# Designing a minibinder for a cytochrome c domain

The target is a cytochrome c domain-containing protein. Its site combines a helical stretch, rich in small polar side chains, with loops that present aromatic rings and a proline. The binder is a 65-residue miniprotein that lays two helices against this surface.

Target sequence: MIKYGLRLLAGVLVAAPVLAGSAQAASDGLTVYNTNCSVCHQAGGVGMPGQFPVLKNRIDKIAATPEGKKYLADVVLNGLHGPLQAGGVAYAGFMPSLKALSDEDIAAVLSYVASLGDTKPAPTLTAEDVKAARATPKKGPEMQAERNALNAAHSIP

Starting binder: QQSFQQQLEQDEKRKEALKQMLKEIKKAIDEEDDSEELKEQYKVLKRIFDRLVEKIQRMMEKQQQ

Folding the sequences together gives this model.
């Protein structure tokens, strides 16, 4: 009997308990990324230097600390507006708010993007991390202050 | 392979997400910032959006064949 997990339904009566309303099917970070992020940040998070920052090999470094994880969640939830540098390249710094995504989807996509780096084990975020960040929304100046503080403490790549 | 219908559905979702992004960046340009960099970012996103619309149209035409 193959493909158990979600599929025990097929092999045994048993899996009936996988009821509607369970945590929706584990958010697939790659699918969330391809739907909402890759139009700008490109497949594999390679970005378009000068237009949209590279994520590969950057997000895993940022996510290495709790403050970095909070910042990443805040970026997706609140967006960015204003000049910034990433990987030594300057950007206009506009990123739209994606707060309409669920906490689970945001956690999954940030964990997926963090997995595109070389940090082992790859950092992950949880829906609880995103929920905590959503409780304290930030506007542009607060986002810039958070980025500046994080960079002073941990050197954002 | 899930294939043609699932790809079309995913591309429609990507189109709607990109449409919202274009609205937000245009609002930022109109209200807060007329920088050349932000306008160039808008042009790049608009080109991506237009190509996606064309891709979806070709997929729908194939569906009719």
């Amino acid at each position: 009997m193959i493909k158990y997990g979600l599929r025990l339904l097929a092999g045994v009566l048993v899996a009936a308990p996988v009821l509607a309303g369970s945590a929706q099917a584990a958010s697939d970070g790659l699918t969330v990324y391809n739907t909402n992020c890759s139009v700008c940040h490109q497949a594999g998070g390679v970005g378009m230097p000068g237009q949209f920052p590279v994520l590969k090999n950057r997000i895993d470094k940022i996510a290495a600390t709790p403050e970095g994880k909070k910042y990443l969640a805040d970026v997706v939830l609140n967006g960015l507006h204003g000049p910034l540098q990433a990987g030594g390249v300057a950007y206009a710094g506009f990123m739209p708010s994606l707060k309409a995504l669920s906490d689970e989807d945001i956690a999954a996509v940030l964990s997926y993007v963090a997995s595109l780096g070389d940090t082992k084990p790859a950092p992950t975020l949880t829906a609880e991390d995103v929920k905590a960040a959503r409780a304290t929304p930030k506007k542009g100046p607060e986002m810039q202050a958070e980025r500046n503080a994080l960079n002073a403490a941990h050197s954002i790549p | 392979q899930q294939s043609f219908q699932q790809q079309l559905e995913q591309d429609e979702k990507r189109k709607e997400a990109l449409k919202q992004m274009l609205k937000e960046i245009k609002k930022a340009i109109d209200e807060e910032d007329d920088s050349e960099e932000l306008k160039e970012q808008y042009k790049v996103l608009k080109r991506i959006f237009d190509r996606l619309v064309e891709k979806i149209q070709r997929m729908m035409e194939k569906q009719q064949q």

All structures and effects here come from computation, and none has been confirmed by experiment. Each step swaps binder residues in the baseline, the best design so far, and is compared with it.

## Step 1: Ile25Met

Ile25, on the binder's first helix, rests against target Phe94. What happens with a flexible methionine here?

Prediction: Binding is about the same, so the baseline stands. Methionine also meets Phe94, suggesting that either hydrophobic shape can cover the ring.

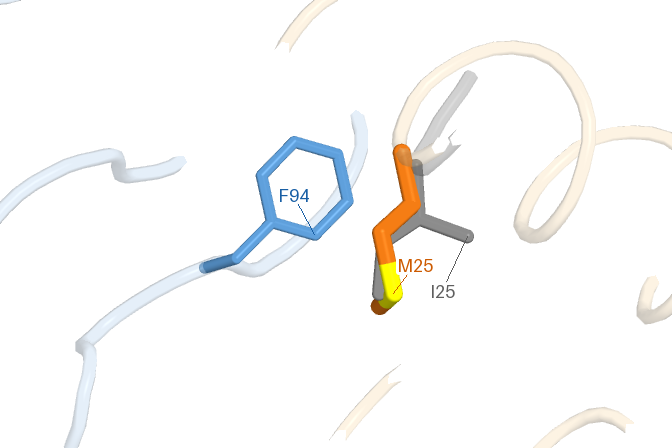
Ile25Met beside target Phe94, with the old side chain gray, the new one orange and target residues blue. The close-ups each come from a single predicted structure, whose polar contacts are dashed; the text goes by what most predictions agree on, which may be fewer bonds.

## Step 2: Glu37Asn

Glu37, on the binder's second helix, only grazes target Ala92. How does a shorter, neutral asparagine fare?

Prediction: The swap is tolerated but not kept. Asparagine is just as marginal a neighbor to Ala92, so little seems to depend on this charge.

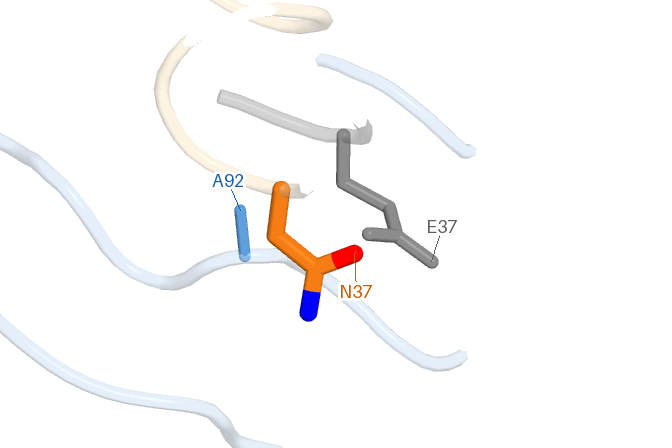
Glu37Asn near target Ala92.

## Step 3: Arg14Lys

Arg14, on the first helix, hydrogen-bonds to target Ser38 and the Asn34 backbone, and lies against Thr35 and Val39. What does lysine do in its place?

Prediction: Binding holds level, and arginine stays. Lysine loses those hydrogen bonds but lies along target Asn34 and Thr35. A long, positively charged side chain may be enough.

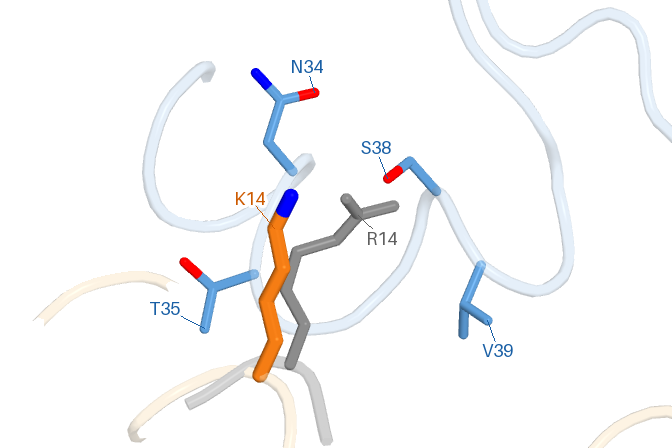
Arg14Lys with target Asn34, Thr35, Ser38 and Val39.

## Step 4: Gln5Ala

Gln5, early in the first helix, makes no lasting contact with the target. Does trimming it to alanine matter?

Prediction: Binding is essentially unchanged, as is the baseline. Alanine favors helices, but it too sits away from the interface.

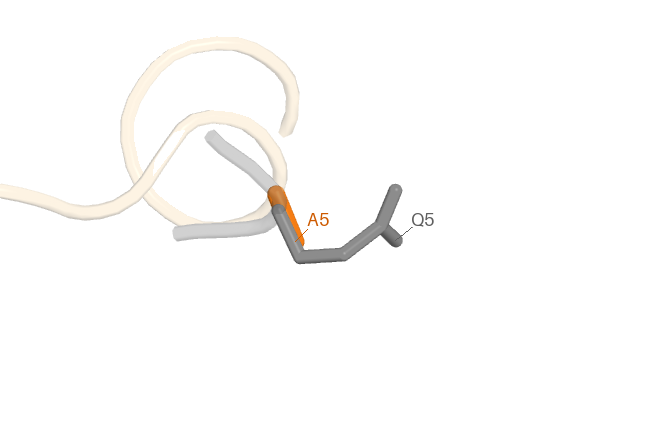
Gln5Ala, with no target residue close enough to draw.

## Step 5: Met21Val

Met21, on the first helix, touches target Val39 and Pro96. What follows from a compact valine?

Prediction: Valine is tolerated, though not adopted. It keeps Pro96 and lets go of Val39, which suggests that the latter contact is dispensable here.

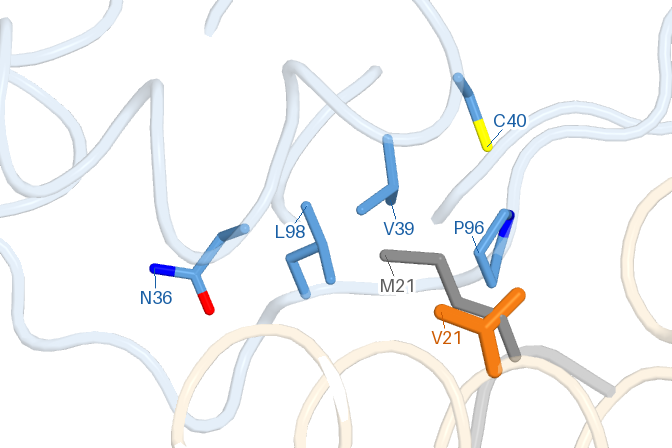
Met21Val among target Asn36, Val39, Cys40, Pro96 and Leu98.

## Step 6: Glu40Gln

Binder Glu40, on the second helix, has no regular partner on the target. What if glutamine removes its charge?

Prediction: There is no clear change in binding, and glutamate remains. Glutamine just brushes target Gln51, probably too lightly to count.

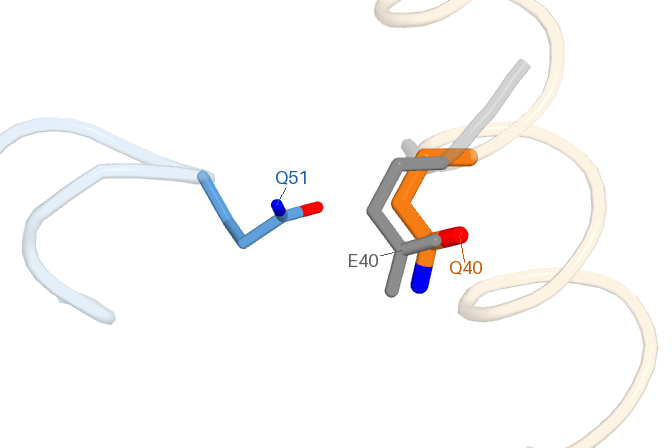
Glu40Gln near target Gln51.

## Step 7: Glu37Gln

Binder Glu37 sits at the fringe of target Ala92. How does glutamine, neutral and of the same length, compare?

Prediction: Binding is comparable, so the baseline holds. Glutamine rests on Ala92 and hydrogen-bonds to its backbone. An exposed hydrogen bond competes with water, which may explain the lack of gain.

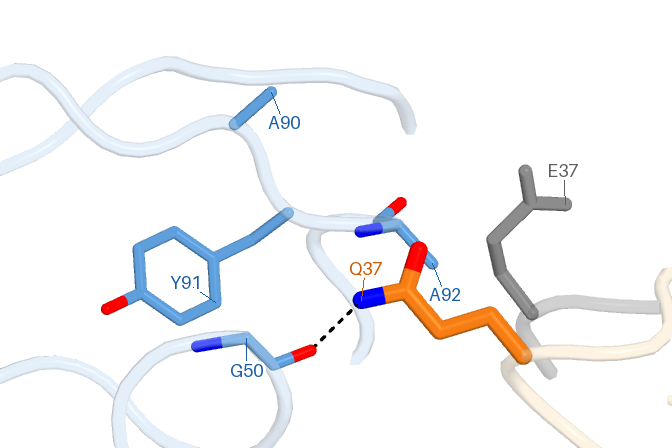
Glu37Gln with target Gly50, Ala90, Tyr91 and Ala92.

## Step 8: Arg14Leu

Binder Arg14 spans target Asn34, Thr35, Ser38 and Val39. What is the effect of a shorter, nonpolar leucine?

Prediction: Binding is weaker, and the swap is dropped. The model cannot place this variant reliably, so its contacts are unknown. Since lysine is tolerated, this largely polar patch may prefer length, positive charge or both.

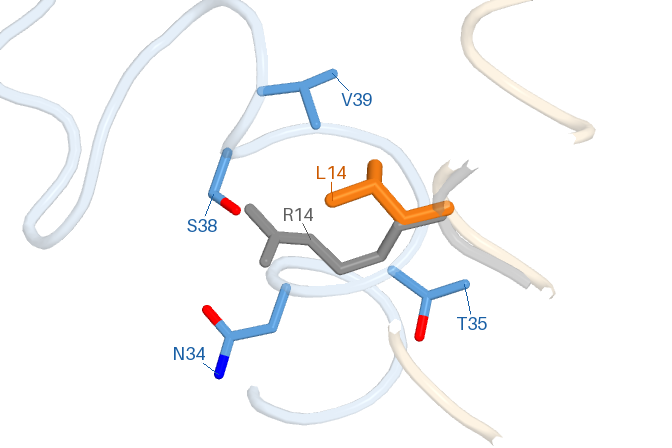
Arg14Leu, laid onto the earlier design's pose, with target Asn34, Thr35, Ser38 and Val39.

## Step 9: Glu40Leu

Binder Glu40 still has no consistent target contact. What does a hydrophobic leucine do here?

Prediction: The swap is neutral for binding and is set aside. Leucine leans on target Gln51, a polar partner that probably offers little hydrophobic surface to bury.

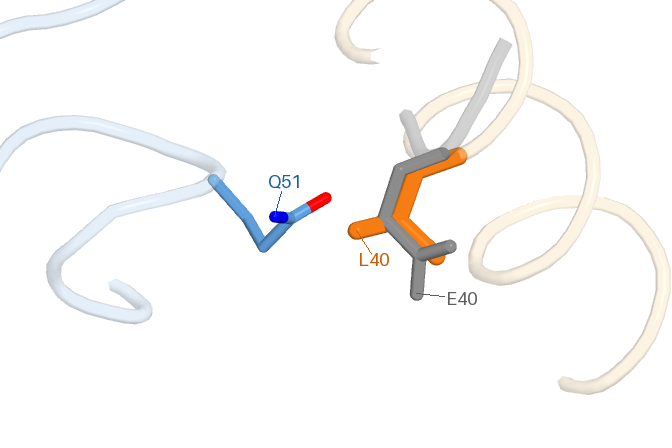
Glu40Leu beside target Gln51.

## Step 10: Lys13Ser, Glu32Asp and Glu37Arg

On the binder's first helix, Lys13 skims target Thr35, while Glu32 touches and hydrogen-bonds to His81. On the second, Glu37 grazes Ala92. What comes of shortening the first two and reversing the charge of the third?

Prediction: Binding is roughly level, and none of the swaps is kept. The modelled placement is uncertain, so this says little about any single position.

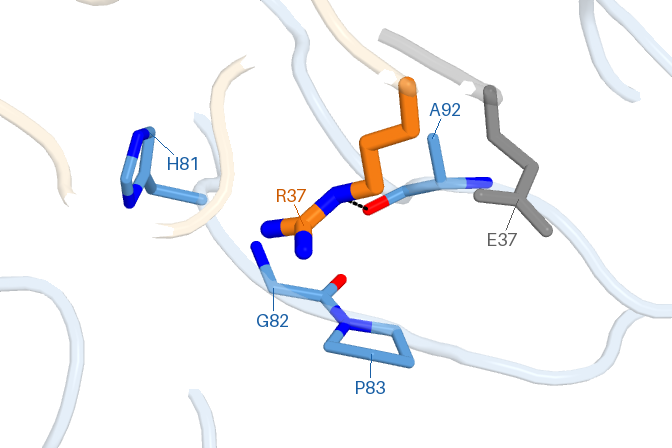
Glu37Arg with target His81, Gly82, Pro83 and Ala92.

## Step 11: Leu38Phe

Leu38, on the second helix, contacts target Phe94. How does an aromatic ring fare here?

Prediction: Phenylalanine is tolerated, but leucine stays. The ring reaches target His81 and Ala92 as well as Phe94, while binder Met21 loses target Val39. The contacts do not explain why the wider reach brings no gain.

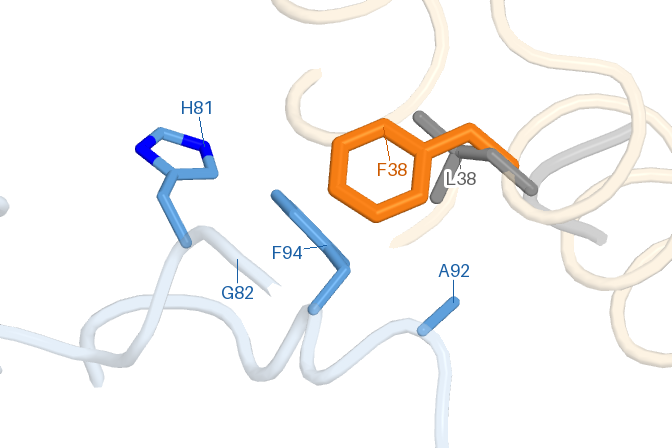
Leu38Phe with target His81, Gly82, Ala92 and Phe94.

## Step 12: Leu45Phe

Leu45, further along the second helix, contacts target Phe52. What does phenylalanine do at this position?

Prediction: The swap boosts binding, and this design becomes the baseline. The ring keeps Phe52 and adds target Cys40, Phe94 and Pro96, plausibly filling a hydrophobic hollow that leucine only partly occupies. Other contacts shift too: binder Ala17 now meets target Asn36, and binder Met21 trades target Val39 for Leu98.

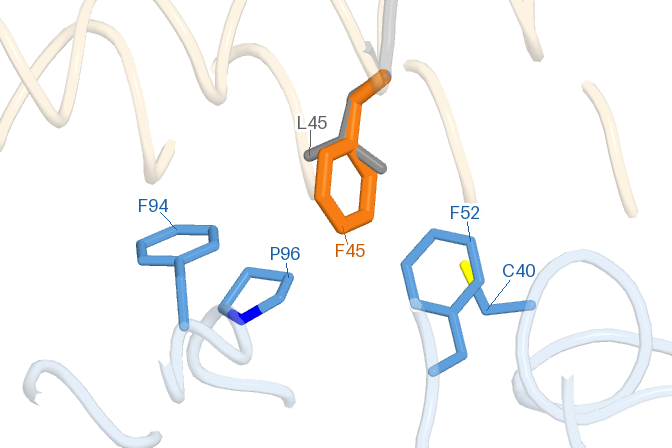
Leu45Phe, with the old binder laid onto the new pose, among target Cys40, Phe52, Phe94 and Pro96.

## Step 13: Ala17Asn

Ala17, on the first helix, sits against target Asn36. What happens when it becomes an asparagine too?

Prediction: Binding is diminished, so the baseline keeps alanine. Asn17 hydrogen-bonds to target Asn36, but binder Arg14 loses its bond to target Ser38, and binder Met21 and Leu38 slip off target Leu98 and His81. In this setting, the rearrangement may cost more than the new bond returns.

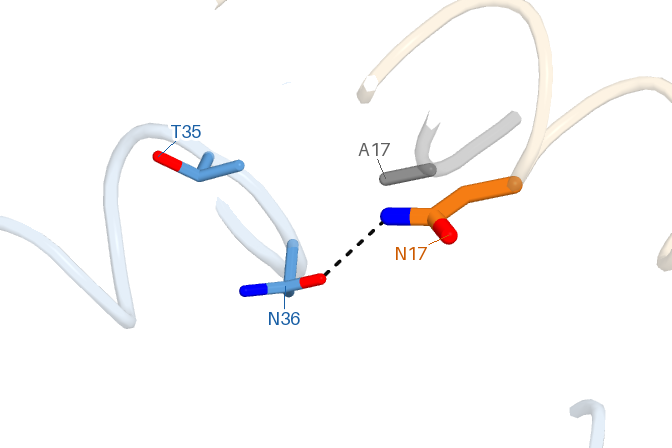
Ala17Asn with target Thr35 and Asn36.

## Step 14: Ile48Thr

In the baseline, Ile48 on the second helix presses on target Phe52. How does a smaller, polar threonine compare?

Prediction: The swap is severely damaging to binding and is discarded. No dependable pose emerges. A likely reason is that threonine covers less of the ring and brings a hydroxyl into nonpolar surroundings.

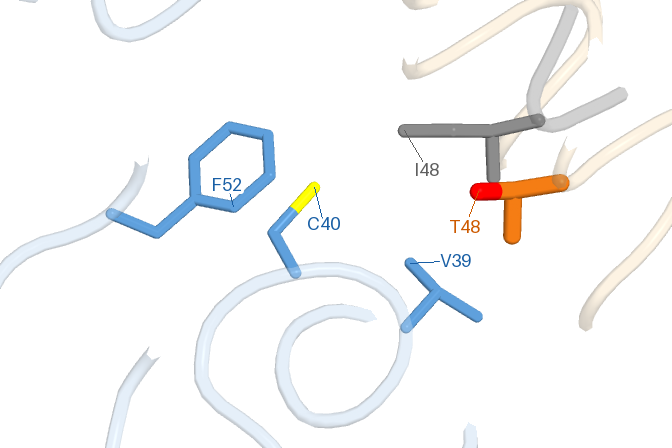
Ile48Thr with target Val39, Cys40 and Phe52.

## Step 15: Gln10Leu

Gln10, on the first helix, lightly touches target Asn34. What does leucine do at this edge of the site?

Prediction: Binding is stronger, and Leu10 joins the baseline. It settles against Asn34, and binder Gln20 picks up target Ala100. Closer packing may help, as may leucine's preference for helices.

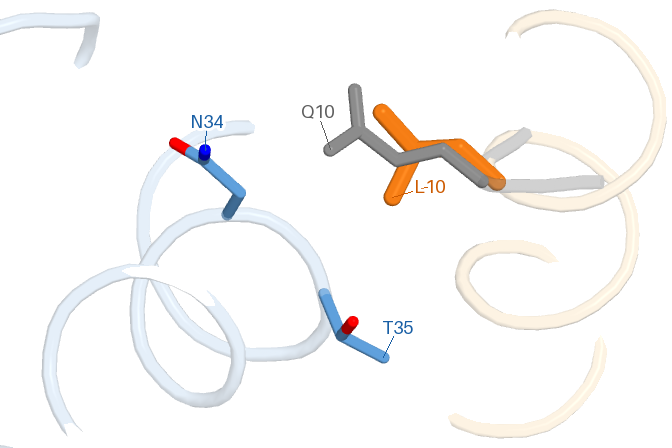
Gln10Leu beside target Asn34 and Thr35.

## Step 16: Ala17Asn, Glu24Gln and Lys46Leu

On the first helix, Ala17 touches target Asn36 and Glu24 touches Ser97. Lys46, on the second, has no stable target contact. What do these swaps do together?

Prediction: The combination is advantageous for binding, and all three enter the baseline. Asn17 hydrogen-bonds to target Asn36 and the Thr35 backbone. Gln24 rests on target Pro96 and Ser97, bonding to the Ser97 backbone, while Leu46 stays off the interface. Binder Asp33 also gains a hydrogen bond to target His81.

No swap can take sole credit. Ala17Asn alone is predicted to weaken the earlier baseline, so its effect may depend on the surrounding sequence, or the other swaps may outweigh it.

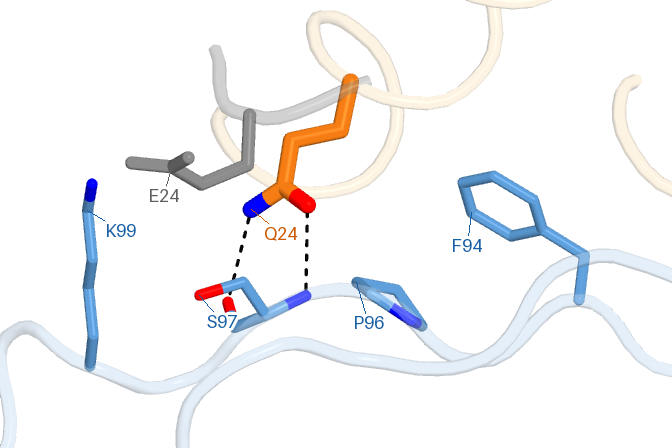
Glu24Gln with target Phe94, Pro96, Ser97 and Lys99.

## Step 17: Glu16Ala, Gln41Ser and Phe49Tyr

Binder Gln41, on the second helix, now only skims target Gln51, Ala92 and Phe94. Binder Glu16 and Phe49 have no regular target partners. How does this set of swaps fare?

Prediction: Binding is much the same, and the baseline stands. Ser41 brushes target Ala92, Gly93 and Phe94, while Ala16 and Tyr49 remain out of contact. Binder Asp33 loses target His81, hinting that this pairing is optional.

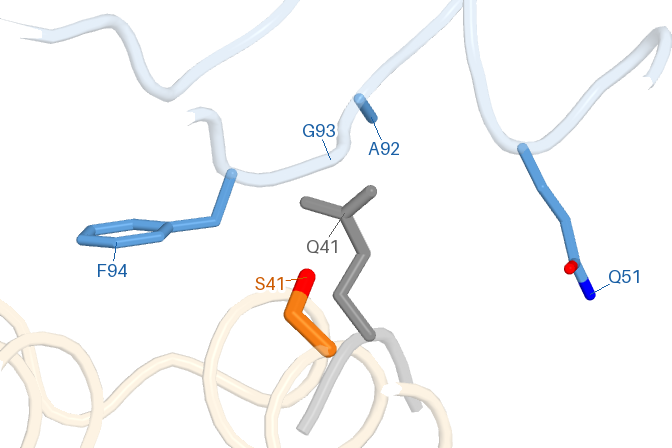
Gln41Ser with target Gln51, Ala92, Gly93 and Phe94.

## Step 18: Asn17Ser, Met21Ile and Ile25Val

Along the first helix, Asn17 bonds to target Thr35 and Asn36, Met21 touches Pro96, and Ile25 touches Phe94. What follows when each gets a shorter side chain?

Prediction: The set weakens binding and is not kept. Ile21 and Val25 retain their partners, but Ser17 forms neither hydrogen bond, and binder Phe45 loses target Pro96. Either loss could contribute, though the swaps cannot be separated.

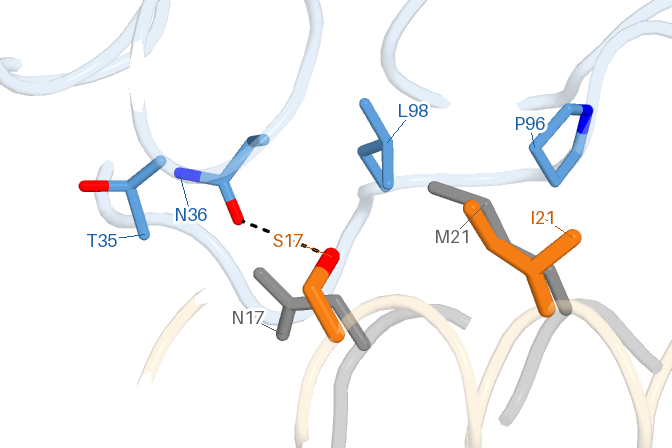
Asn17Ser and Met21Ile with target Thr35, Asn36, Pro96 and Leu98.

## The resulting design

The best design is the baseline from step 16, carrying Gln10Leu, Ala17Asn, Glu24Gln, Leu45Phe and Lys46Leu. Its predicted binding is far stronger than the starting binder's, and its interface is modelled with confidence.

Final binder: QQSFQQQLELDEKRKENLKQMLKQIKKAIDEEDDSEELKEQYKVFLRIFDRLVEKIQRMMEKQQQ

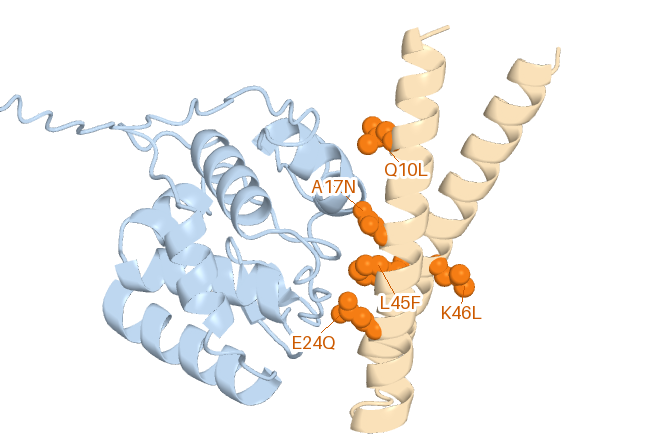
The whole final complex, with the target pale blue, the binder pale orange and side chains that differ from the start as orange spheres.

## What this target wants

The predictions favor a hydrophobic center. Binder position 45 does better with phenylalanine, which in the final model meets target Cys40, Phe52 and Pro96. Binder Ile48 and Val44 also cover Phe52. Nonpolar side chains at binder positions 25 and 38 cover target Phe94, and at 21 and 18 they meet Pro96 and Val39. Positions 21, 25 and 38 each accept another hydrophobic shape.

Along the target's helical stretch, the predictions favor leucine at binder position 10 and a long, positive side chain at 14. Binder Asn17 and Gln24 supply hydrogen bonds around target Asn36 and Ser97, although their support comes only from combined swaps.

The predictions argue against threonine at binder position 48, leucine at 14, and shortening 17, 21 and 25 together. Added contacts from rim positions 37 and 40 bring no predicted gain, so a new contact alone is a poor reason to keep a swap.